# Minibinder substitutions against a Fur family regulator

The target is a Fur family transcriptional regulator from Lactobacillaceae.

Target sequence: MNNHEIDLVINKLKSAGNKVTEPRKMIIEYMINHQTHPTVDMIHSDLNNLPLSTIYNTLELLVDMNIVIEIDSTNDEKTHYDYFGKPHYHVVCTNCGKITDADNFDFSKLPTAANEATDYHITGMGVEVYGLCPDCQKITNKKE

Starting minibinder: PKFTVLSMWFEGGRFWARVRINGRVYTVSAPEEAAREAQSEDPLYLYYRARPLARRLIRRLGL

The two are predicted to dock like this:
């Protein structure tokens, strides 16, 4: 449960002059607690009865504030959204377009290395890695 | 870069929009959402629905 991180995001929105309604809080909690790169349809389905307009305008606000990023690297023609408060790492299948987070990859050293390599104040990072998912590997391996 | 949403419509199971970016007009689309109620006449829904598509086009154009 990421209650303190959720509170930090809520405070950031309020400090910027935004109203944080209960539906917005639900969407923020969802984005922080789910590492599934959701589409709006997934958010709507999982957060039952929230209007699509509310989801879209909340995501717009979070994108504008660099709290969430939009991911275009899939083949499904849909926008996927990812919480930016953690370093993110996406593995994209070049054959079927499936996006996977590498649950067992320690990604944590990259922000430190980036800070050491530049004079910039680092505010976020994204890594996309391309390959073949296990199902697509079975197809490729059979051709050998 | 700034963009303007000019028009929005549903056709063929897809959401469509015309957007102006740097003086040039483009047509973008994506599959429509499954939820019917959220496809109502609400202009804010249509506007906010179109904006991610405009940003996607901007990224693909390298702007």

All structures and changes in binding described here are computed predictions, not measurements.

## Proline 31 to lysine

What happens when the binder's Pro31, in its third strand, becomes lysine? The modelled interaction gets much weaker. Proline rests against the target's Glu77, and although lysine might seem a natural partner for that acid, the variant has no reliable pose. The rigid ring may matter more here than charge.

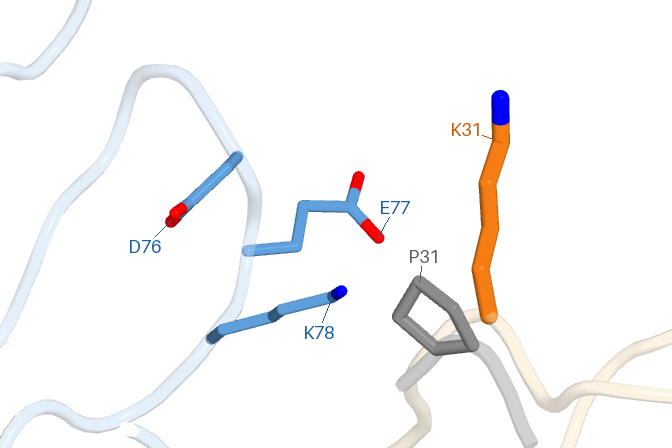
Proline 31 to lysine near Asp76, Glu77 and Lys78, with the old side chain gray, the new one orange and the target's residues blue. The close-ups each come from a single predicted structure, whose polar contacts are dashed; the text follows the consensus of the predictions, so the two can differ.

## Serine 29 to glutamate, glutamate 33 to alanine

How does the starting design fare with this strand and loop pair? It is expected to be a far weaker binder, with no convincing placement. The binder's Ser29 makes no lasting contact, but its Glu33 lies against the target's Asp41, Leu52 and Tyr56 and hydrogen-bonds to the tyrosine. Alanine cannot make that bond, a plausible cause, though the new acid at 29 could contribute.

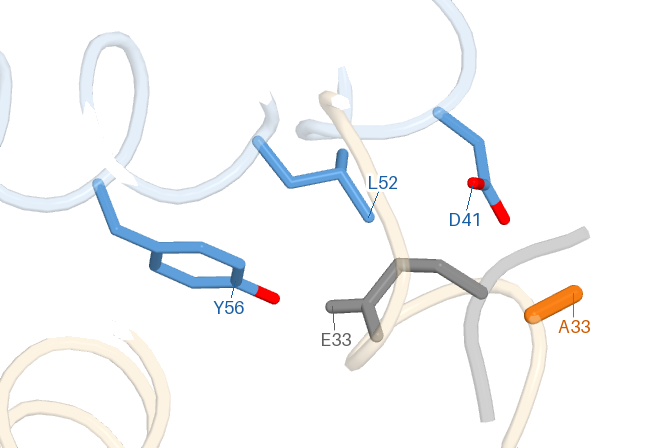
Glutamate 33 to alanine, overlaid on the earlier pose, beside the target's Asp41, Leu52 and Tyr56.

## Serine 7 to aspartate, glutamate 33 to alanine

What if the same alanine accompanies a substitution in the binder's first strand? Again the modelled interaction gets much weaker. The binder's Ser7 has no regular target partner, and the complex becomes uncertain. Suspicion falls on the shared loss of Glu33, although neither variant isolates it.

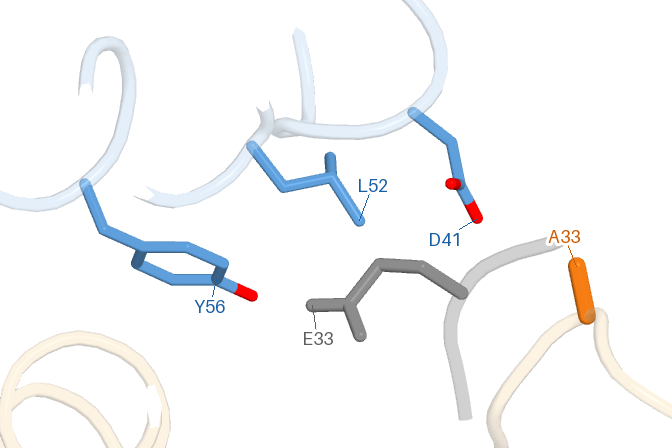
Glutamate 33 to alanine, superimposed on the earlier pose, with the target's Asp41, Leu52 and Tyr56.

## Lysine 2 to glutamate, arginine 36 to alanine

What comes of replacing these basic residues in the binder's loops? The modelled interaction gets stronger, and this variant becomes the running best. Neither original side chain holds a steady contact. Glu2 stays uninvolved, while Ala36 just grazes the target's Leu52. Elsewhere, the binder's Arg55 settles against the target's Glu60, and its Glu33 sits close to the like-charged target Asp41. These small shifts do not clearly explain the gain or assign it to either substitution.

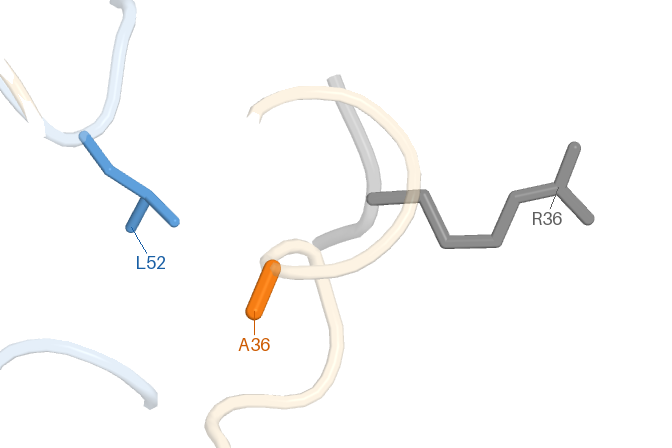
Arginine 36 to alanine near the target's Leu52.

## Glutamate 33 to phenylalanine, tyrosine 45 to glutamate, arginine 49 to glutamate

How does the running best take this loop substitution and two in its helix? A much weaker binder is expected. All three original residues lie against the target's Tyr56. The binder's Glu33 and Arg49 also hydrogen-bond to it, and its Tyr45 covers the target's Leu52. The variant has no dependable pose, probably because so much of the tyrosine's surroundings changes at once.

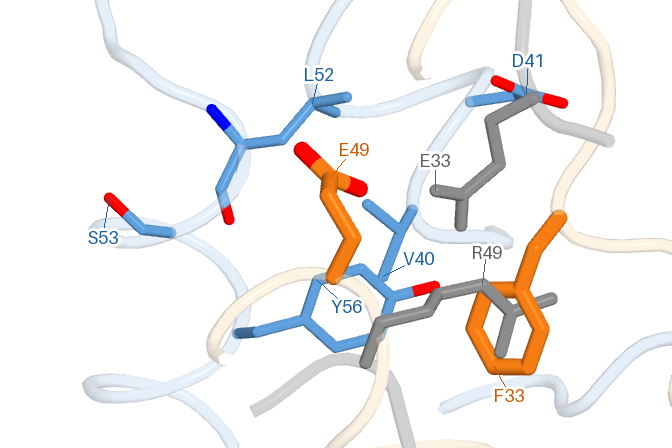
Glutamate 33 to phenylalanine and arginine 49 to glutamate, overlaid on the earlier pose, near the target's Asp41, Leu52 and Tyr56.

## Arginine 14 to threonine, leucine 44 to phenylalanine, arginine 51 to leucine

What do these substitutions in the binder's second strand and helix do? They make the modelled interaction far weaker. The binder's Arg14 and Arg51 form salt bridges with the target's Glu77 and Glu60, respectively, while its Leu44 only brushes the target's Ser53. Neutral replacements cannot preserve those charge pairs, which may be why no clear pose emerges.

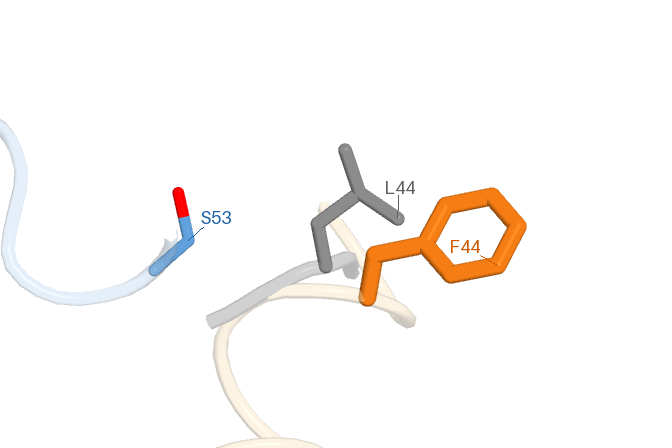
Leucine 44 to phenylalanine, placed on the earlier pose, beside the target's Ser53.

## Alanine 36 to valine, arginine 49 to tryptophan, arginine 55 to histidine

How does the binder respond to a branched loop residue and two rings in its helix? The modelled interaction weakens sharply, leaving the pose unresolved. The binder's Ala36 hardly meets the target, but Arg49 hydrogen-bonds to the target's Tyr56, and Arg55 pairs with the target's Glu60 and Glu70. Tryptophan is bulkier and less flexible than arginine, and histidine is shorter and mostly neutral. Either could be responsible, and valine is not cleared.

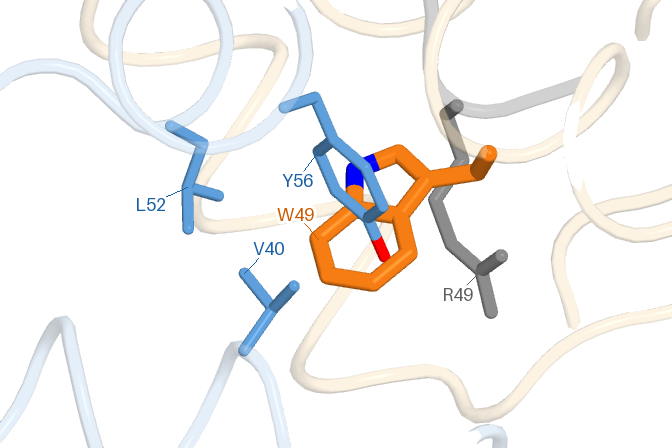
Arginine 49 to tryptophan, overlaid on the earlier pose, with the target's Val40, Leu52 and Tyr56.

## Arginine 14 to phenylalanine, arginine 51 to tryptophan, arginine 59 to lysine

What follows when these three binder arginines change together? The variant is expected to be a far weaker binder and cannot be placed reliably. Aromatic rings at 14 and 51 offer no charge to the target's Glu77 and Glu60. At 59 in the helix, lysine stays positive but lacks the broad head with which arginine bridges the target's Glu70 and Asp72. Lost charge pairing is again a likely explanation.

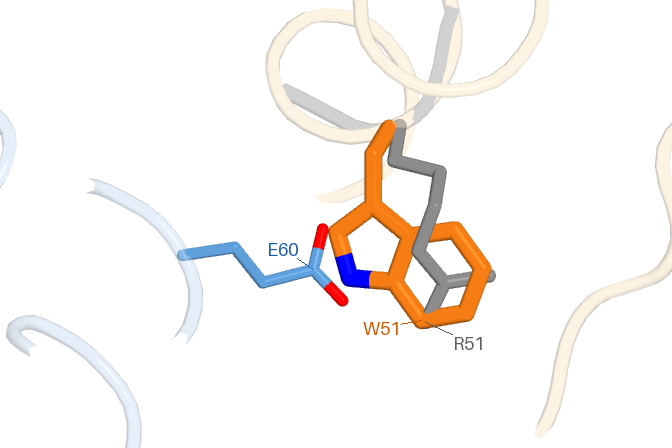
Arginine 51 to tryptophan, superimposed on the earlier pose, next to the target's Glu60.

## Arginine 14 to lysine, alanine 30 to leucine, leucine 44 to tryptophan

What is the effect of keeping the charge at binder position 14 while enlarging two other residues? The modelled interaction gets much weaker, with no trustworthy pose. Lysine could in principle replace arginine's salt bridge to the target's Glu77. The binder's Ala30, in the third strand, and Leu44 only skim the target's Glu77 and Ser53, respectively. Added bulk may crowd the interface or the fold, but the lysine could also be at fault.

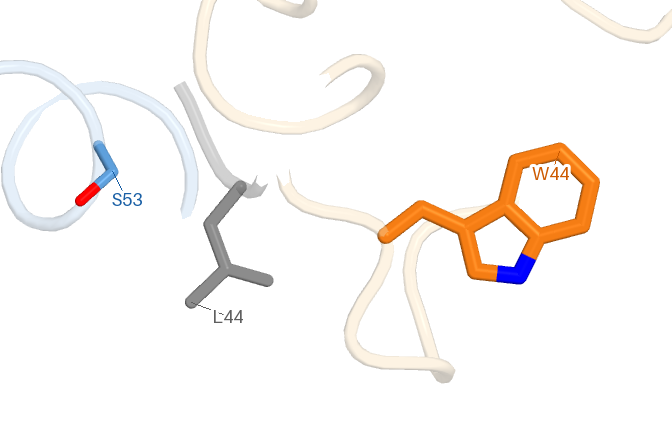
Leucine 44 to tryptophan, overlaid on the earlier pose, near the target's Ser53.

## Alanine 34 to valine, alanine 35 to aspartate

What happens when these neighbors in the binder's loop change? The modelled interaction stays about the same, so the running best stands. Val34 keeps the backbone hydrogen bond to the target's Asp41, a bond that needs no particular side chain. Ala35 lies against the target's His44 and Leu52, whereas Asp35 hydrogen-bonds to the histidine and leaves the leucine. The binder's Glu33 picks up that leucine contact, so gains and losses may cancel.

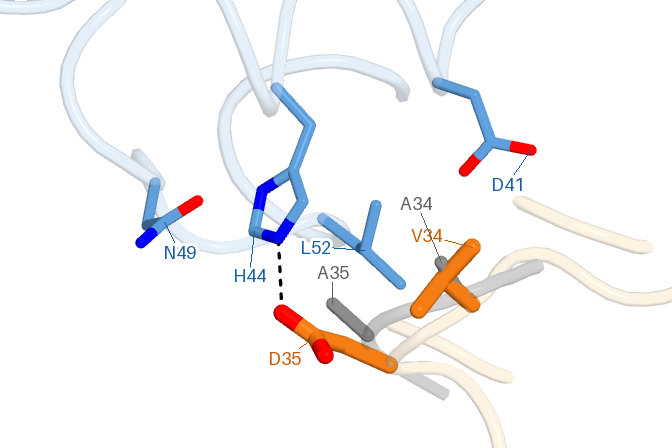
Alanine 34 to valine and alanine 35 to aspartate, with the target's Asp41, His44 and Leu52.

## Glutamate 33 to alanine

What does this loop substitution do alone? The result is expected to be a much weaker binder. Alanine loses the hydrogen bond and packing with the target's Tyr56 and scarcely reaches the target's Asp41. The binder also loses the backbone bond from Ala34 to Asp41, and the packing of Ala35 and Arg55 against the target's Leu52 and Glu60. Glu33 seems to anchor the loop, a benefit that outweighs sitting beside another acid.

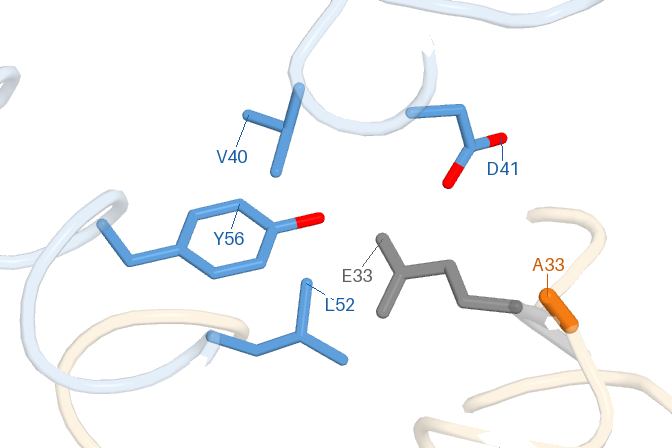
Glutamate 33 to alanine among the target's Val40, Asp41, Leu52 and Tyr56.

## Proline 52 to alanine

What does alanine do in place of this proline in the binder's helix? The modelled interaction gets stronger, giving a new running best. Both residues rest against the target's Tyr56, but nearby binder arginines shift. Arg55 trades the target's Glu70 for Asp64, Arg56 and Arg59 gain packing against the target's Glu77 and Glu70, and Arg51 loses packing against the target's Glu60. Proline interrupts helical hydrogen bonding, so alanine may allow a more regular helix while staying small beside the tyrosine.

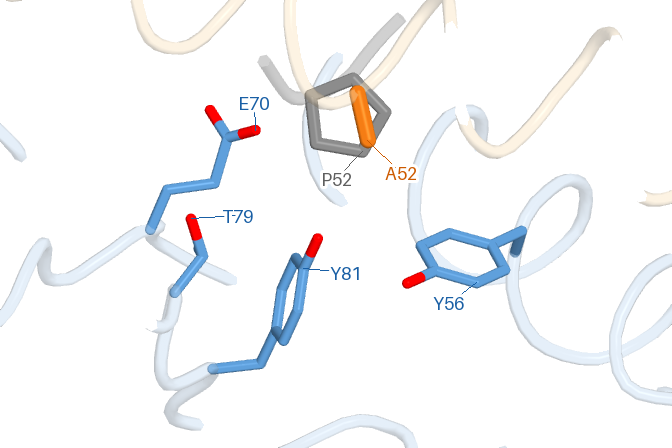
Proline 52 to alanine, with the target's Tyr56, Glu70, Thr79 and Tyr81.

## Leucine 44 to serine

How does a small polar residue fare at this position in the binder's helix? A weaker binder is expected, and the substitution is dropped. Serine, like leucine, makes only glancing contact with the target's Ser53. Farther along, the binder's Arg55 returns from the target's Asp64 to Glu70, and its Arg51 regains packing against the target's Glu60. The contacts give no clear explanation, but leucine may support the helix better.

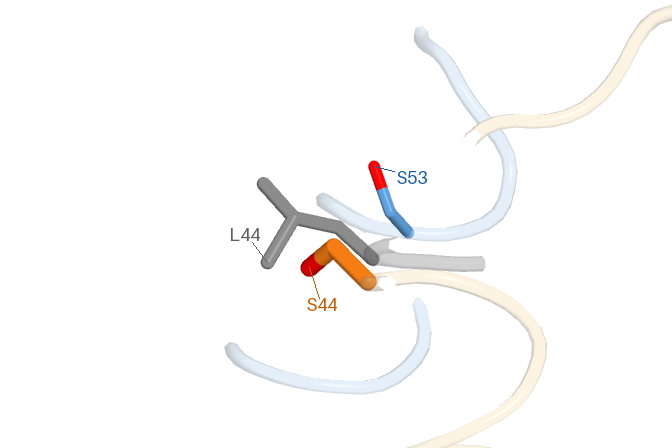
Leucine 44 to serine beside the target's Ser53.

## Aspartate 42 to asparagine, tyrosine 48 to alanine

What results from this loop and helix pair in the binder? The modelled interaction gets weaker, and the running best is unchanged. Asn42 loses aspartate's slight contact with the target's Ser53. Tyr48 lies against the target's Asn57, whereas Ala48 meets Ser53 and Tyr56 instead. The binder's Gln39 loses its hydrogen bond to the backbone of the target's Leu52, though its Arg59 gains one to the target's Thr79. Removing the ring may loosen the fit, but the substitutions cannot be judged separately.

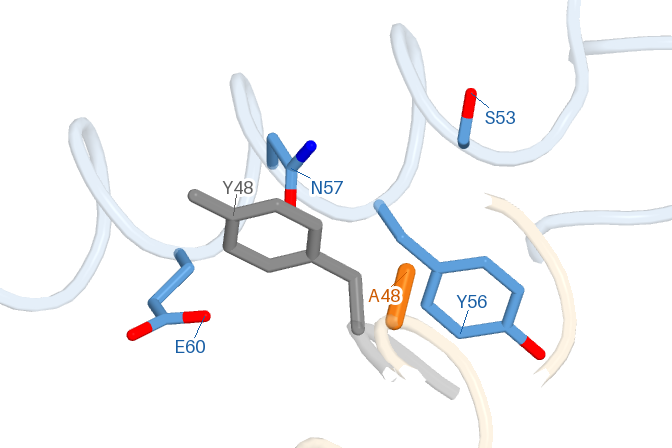
Tyrosine 48 to alanine near the target's Ser53, Tyr56, Asn57 and Glu60.

## Glutamate 33 to aspartate, alanine 34 to arginine, isoleucine 58 to arginine

How does the binder fare with a shorter loop acid and two added arginines? It is expected to be a stronger binder and becomes the running best. Asp33 keeps the hydrogen bond and packing with the target's Tyr56, and stays near the target's Asp41 without packing against it. Arg34 retains the backbone bond to Asp41 and adds packing, perhaps offsetting the neighboring negative charges.

Position 58 in the helix has no steady contact before or after. The binder's Arg55 exchanges a salt bridge with the target's Glu60 for one with Glu70, its Arg51 regains packing against Glu60, and its Arg59 bonds to the target's Thr79. Binder Ala35 loses contact with the target's His44. No substitution can take sole credit.

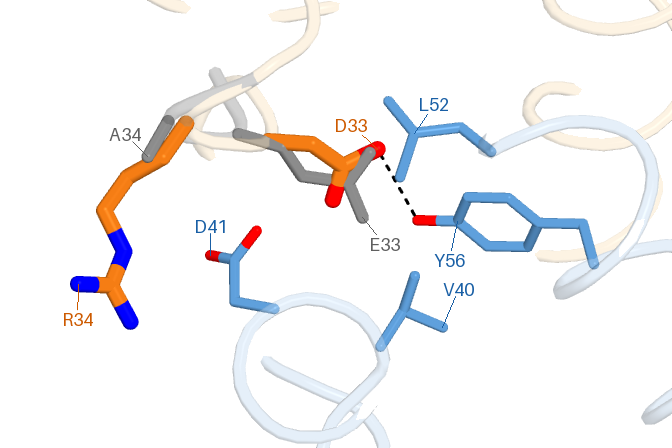
Glutamate 33 to aspartate and alanine 34 to arginine, with the target's Asp41, Leu52 and Tyr56.

## Aspartate 33 to leucine, tyrosine 48 to glutamine, arginine 59 to glutamine

What do these neutral replacements do to the running best? The modelled interaction becomes far weaker, with no credible pose. Leu33 cannot hydrogen-bond to the target's Tyr56, Gln48 lacks the ring that covers the target's Asn57 and Glu60, and Gln59 cannot form salt bridges with the target's Glu70 and Asp72. Any of these losses could contribute.

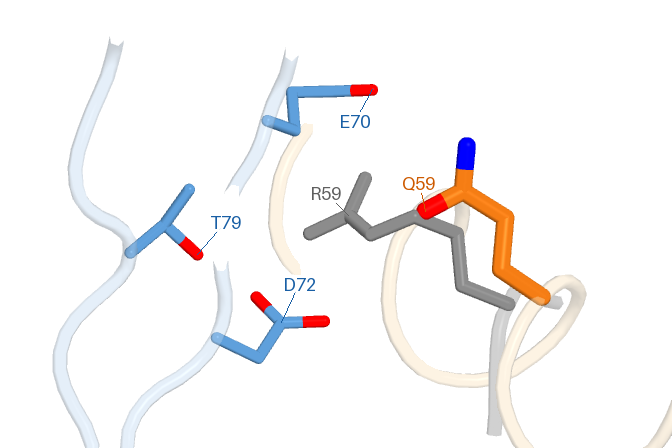
Arginine 59 to glutamine, overlaid on the earlier pose, near the target's Glu70, Asp72 and Thr79.

## The resulting design

The best design overall carries Glu2, Asp33, Arg34, Ala36, Ala52 and Arg58. It has a confidently modelled interface and is expected to be a much stronger binder than the starting design.

Final minibinder: PEFTVLSMWFEGGRFWARVRINGRVYTVSAPEDRAAEAQSEDPLYLYYRARALARRLRRRLGL

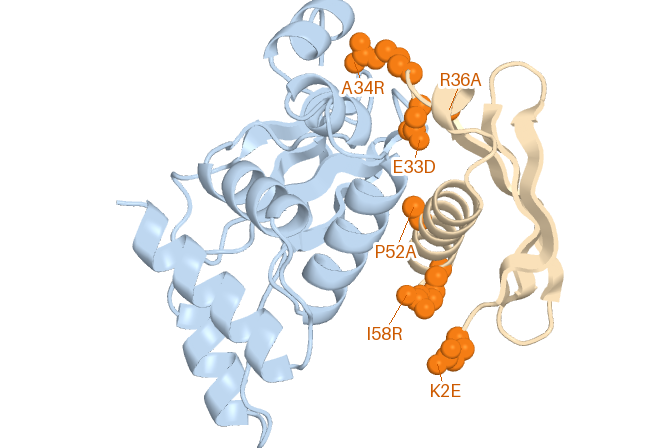
The whole final complex, with the target pale blue, the binder pale orange and the side chains that differ from the start as orange spheres.

## What this target wants from a binder

The predictions favor surrounding the target's Tyr56 with packing and hydrogen bonds. On the binder, that means aspartate or glutamate at 33, tyrosine at 45, arginine at 49 and a small, helix-friendly alanine at 52. Beside them, binder Tyr48 covers the target's Asn57 and Glu60, and binder Gln39 and Asp42 hydrogen-bond to the target's Leu52 backbone and Ser53. Position 34 bonds to the target's Asp41 through its backbone and accepts varied side chains.

The target's acidic Glu60, Asp64, Glu70, Asp72 and Glu77 are best met, in these models, by binder arginines at 14, 51, 55, 56 and 59. Support for any one arginine is indirect, since none is replaced alone.

The clearest substitutions to avoid are lysine for Pro31, alanine for Glu33 and serine for Leu44, each predicted to weaken binding by itself. Combinations that strip interface arginines or put large aromatics at 44 also fare poorly in the models.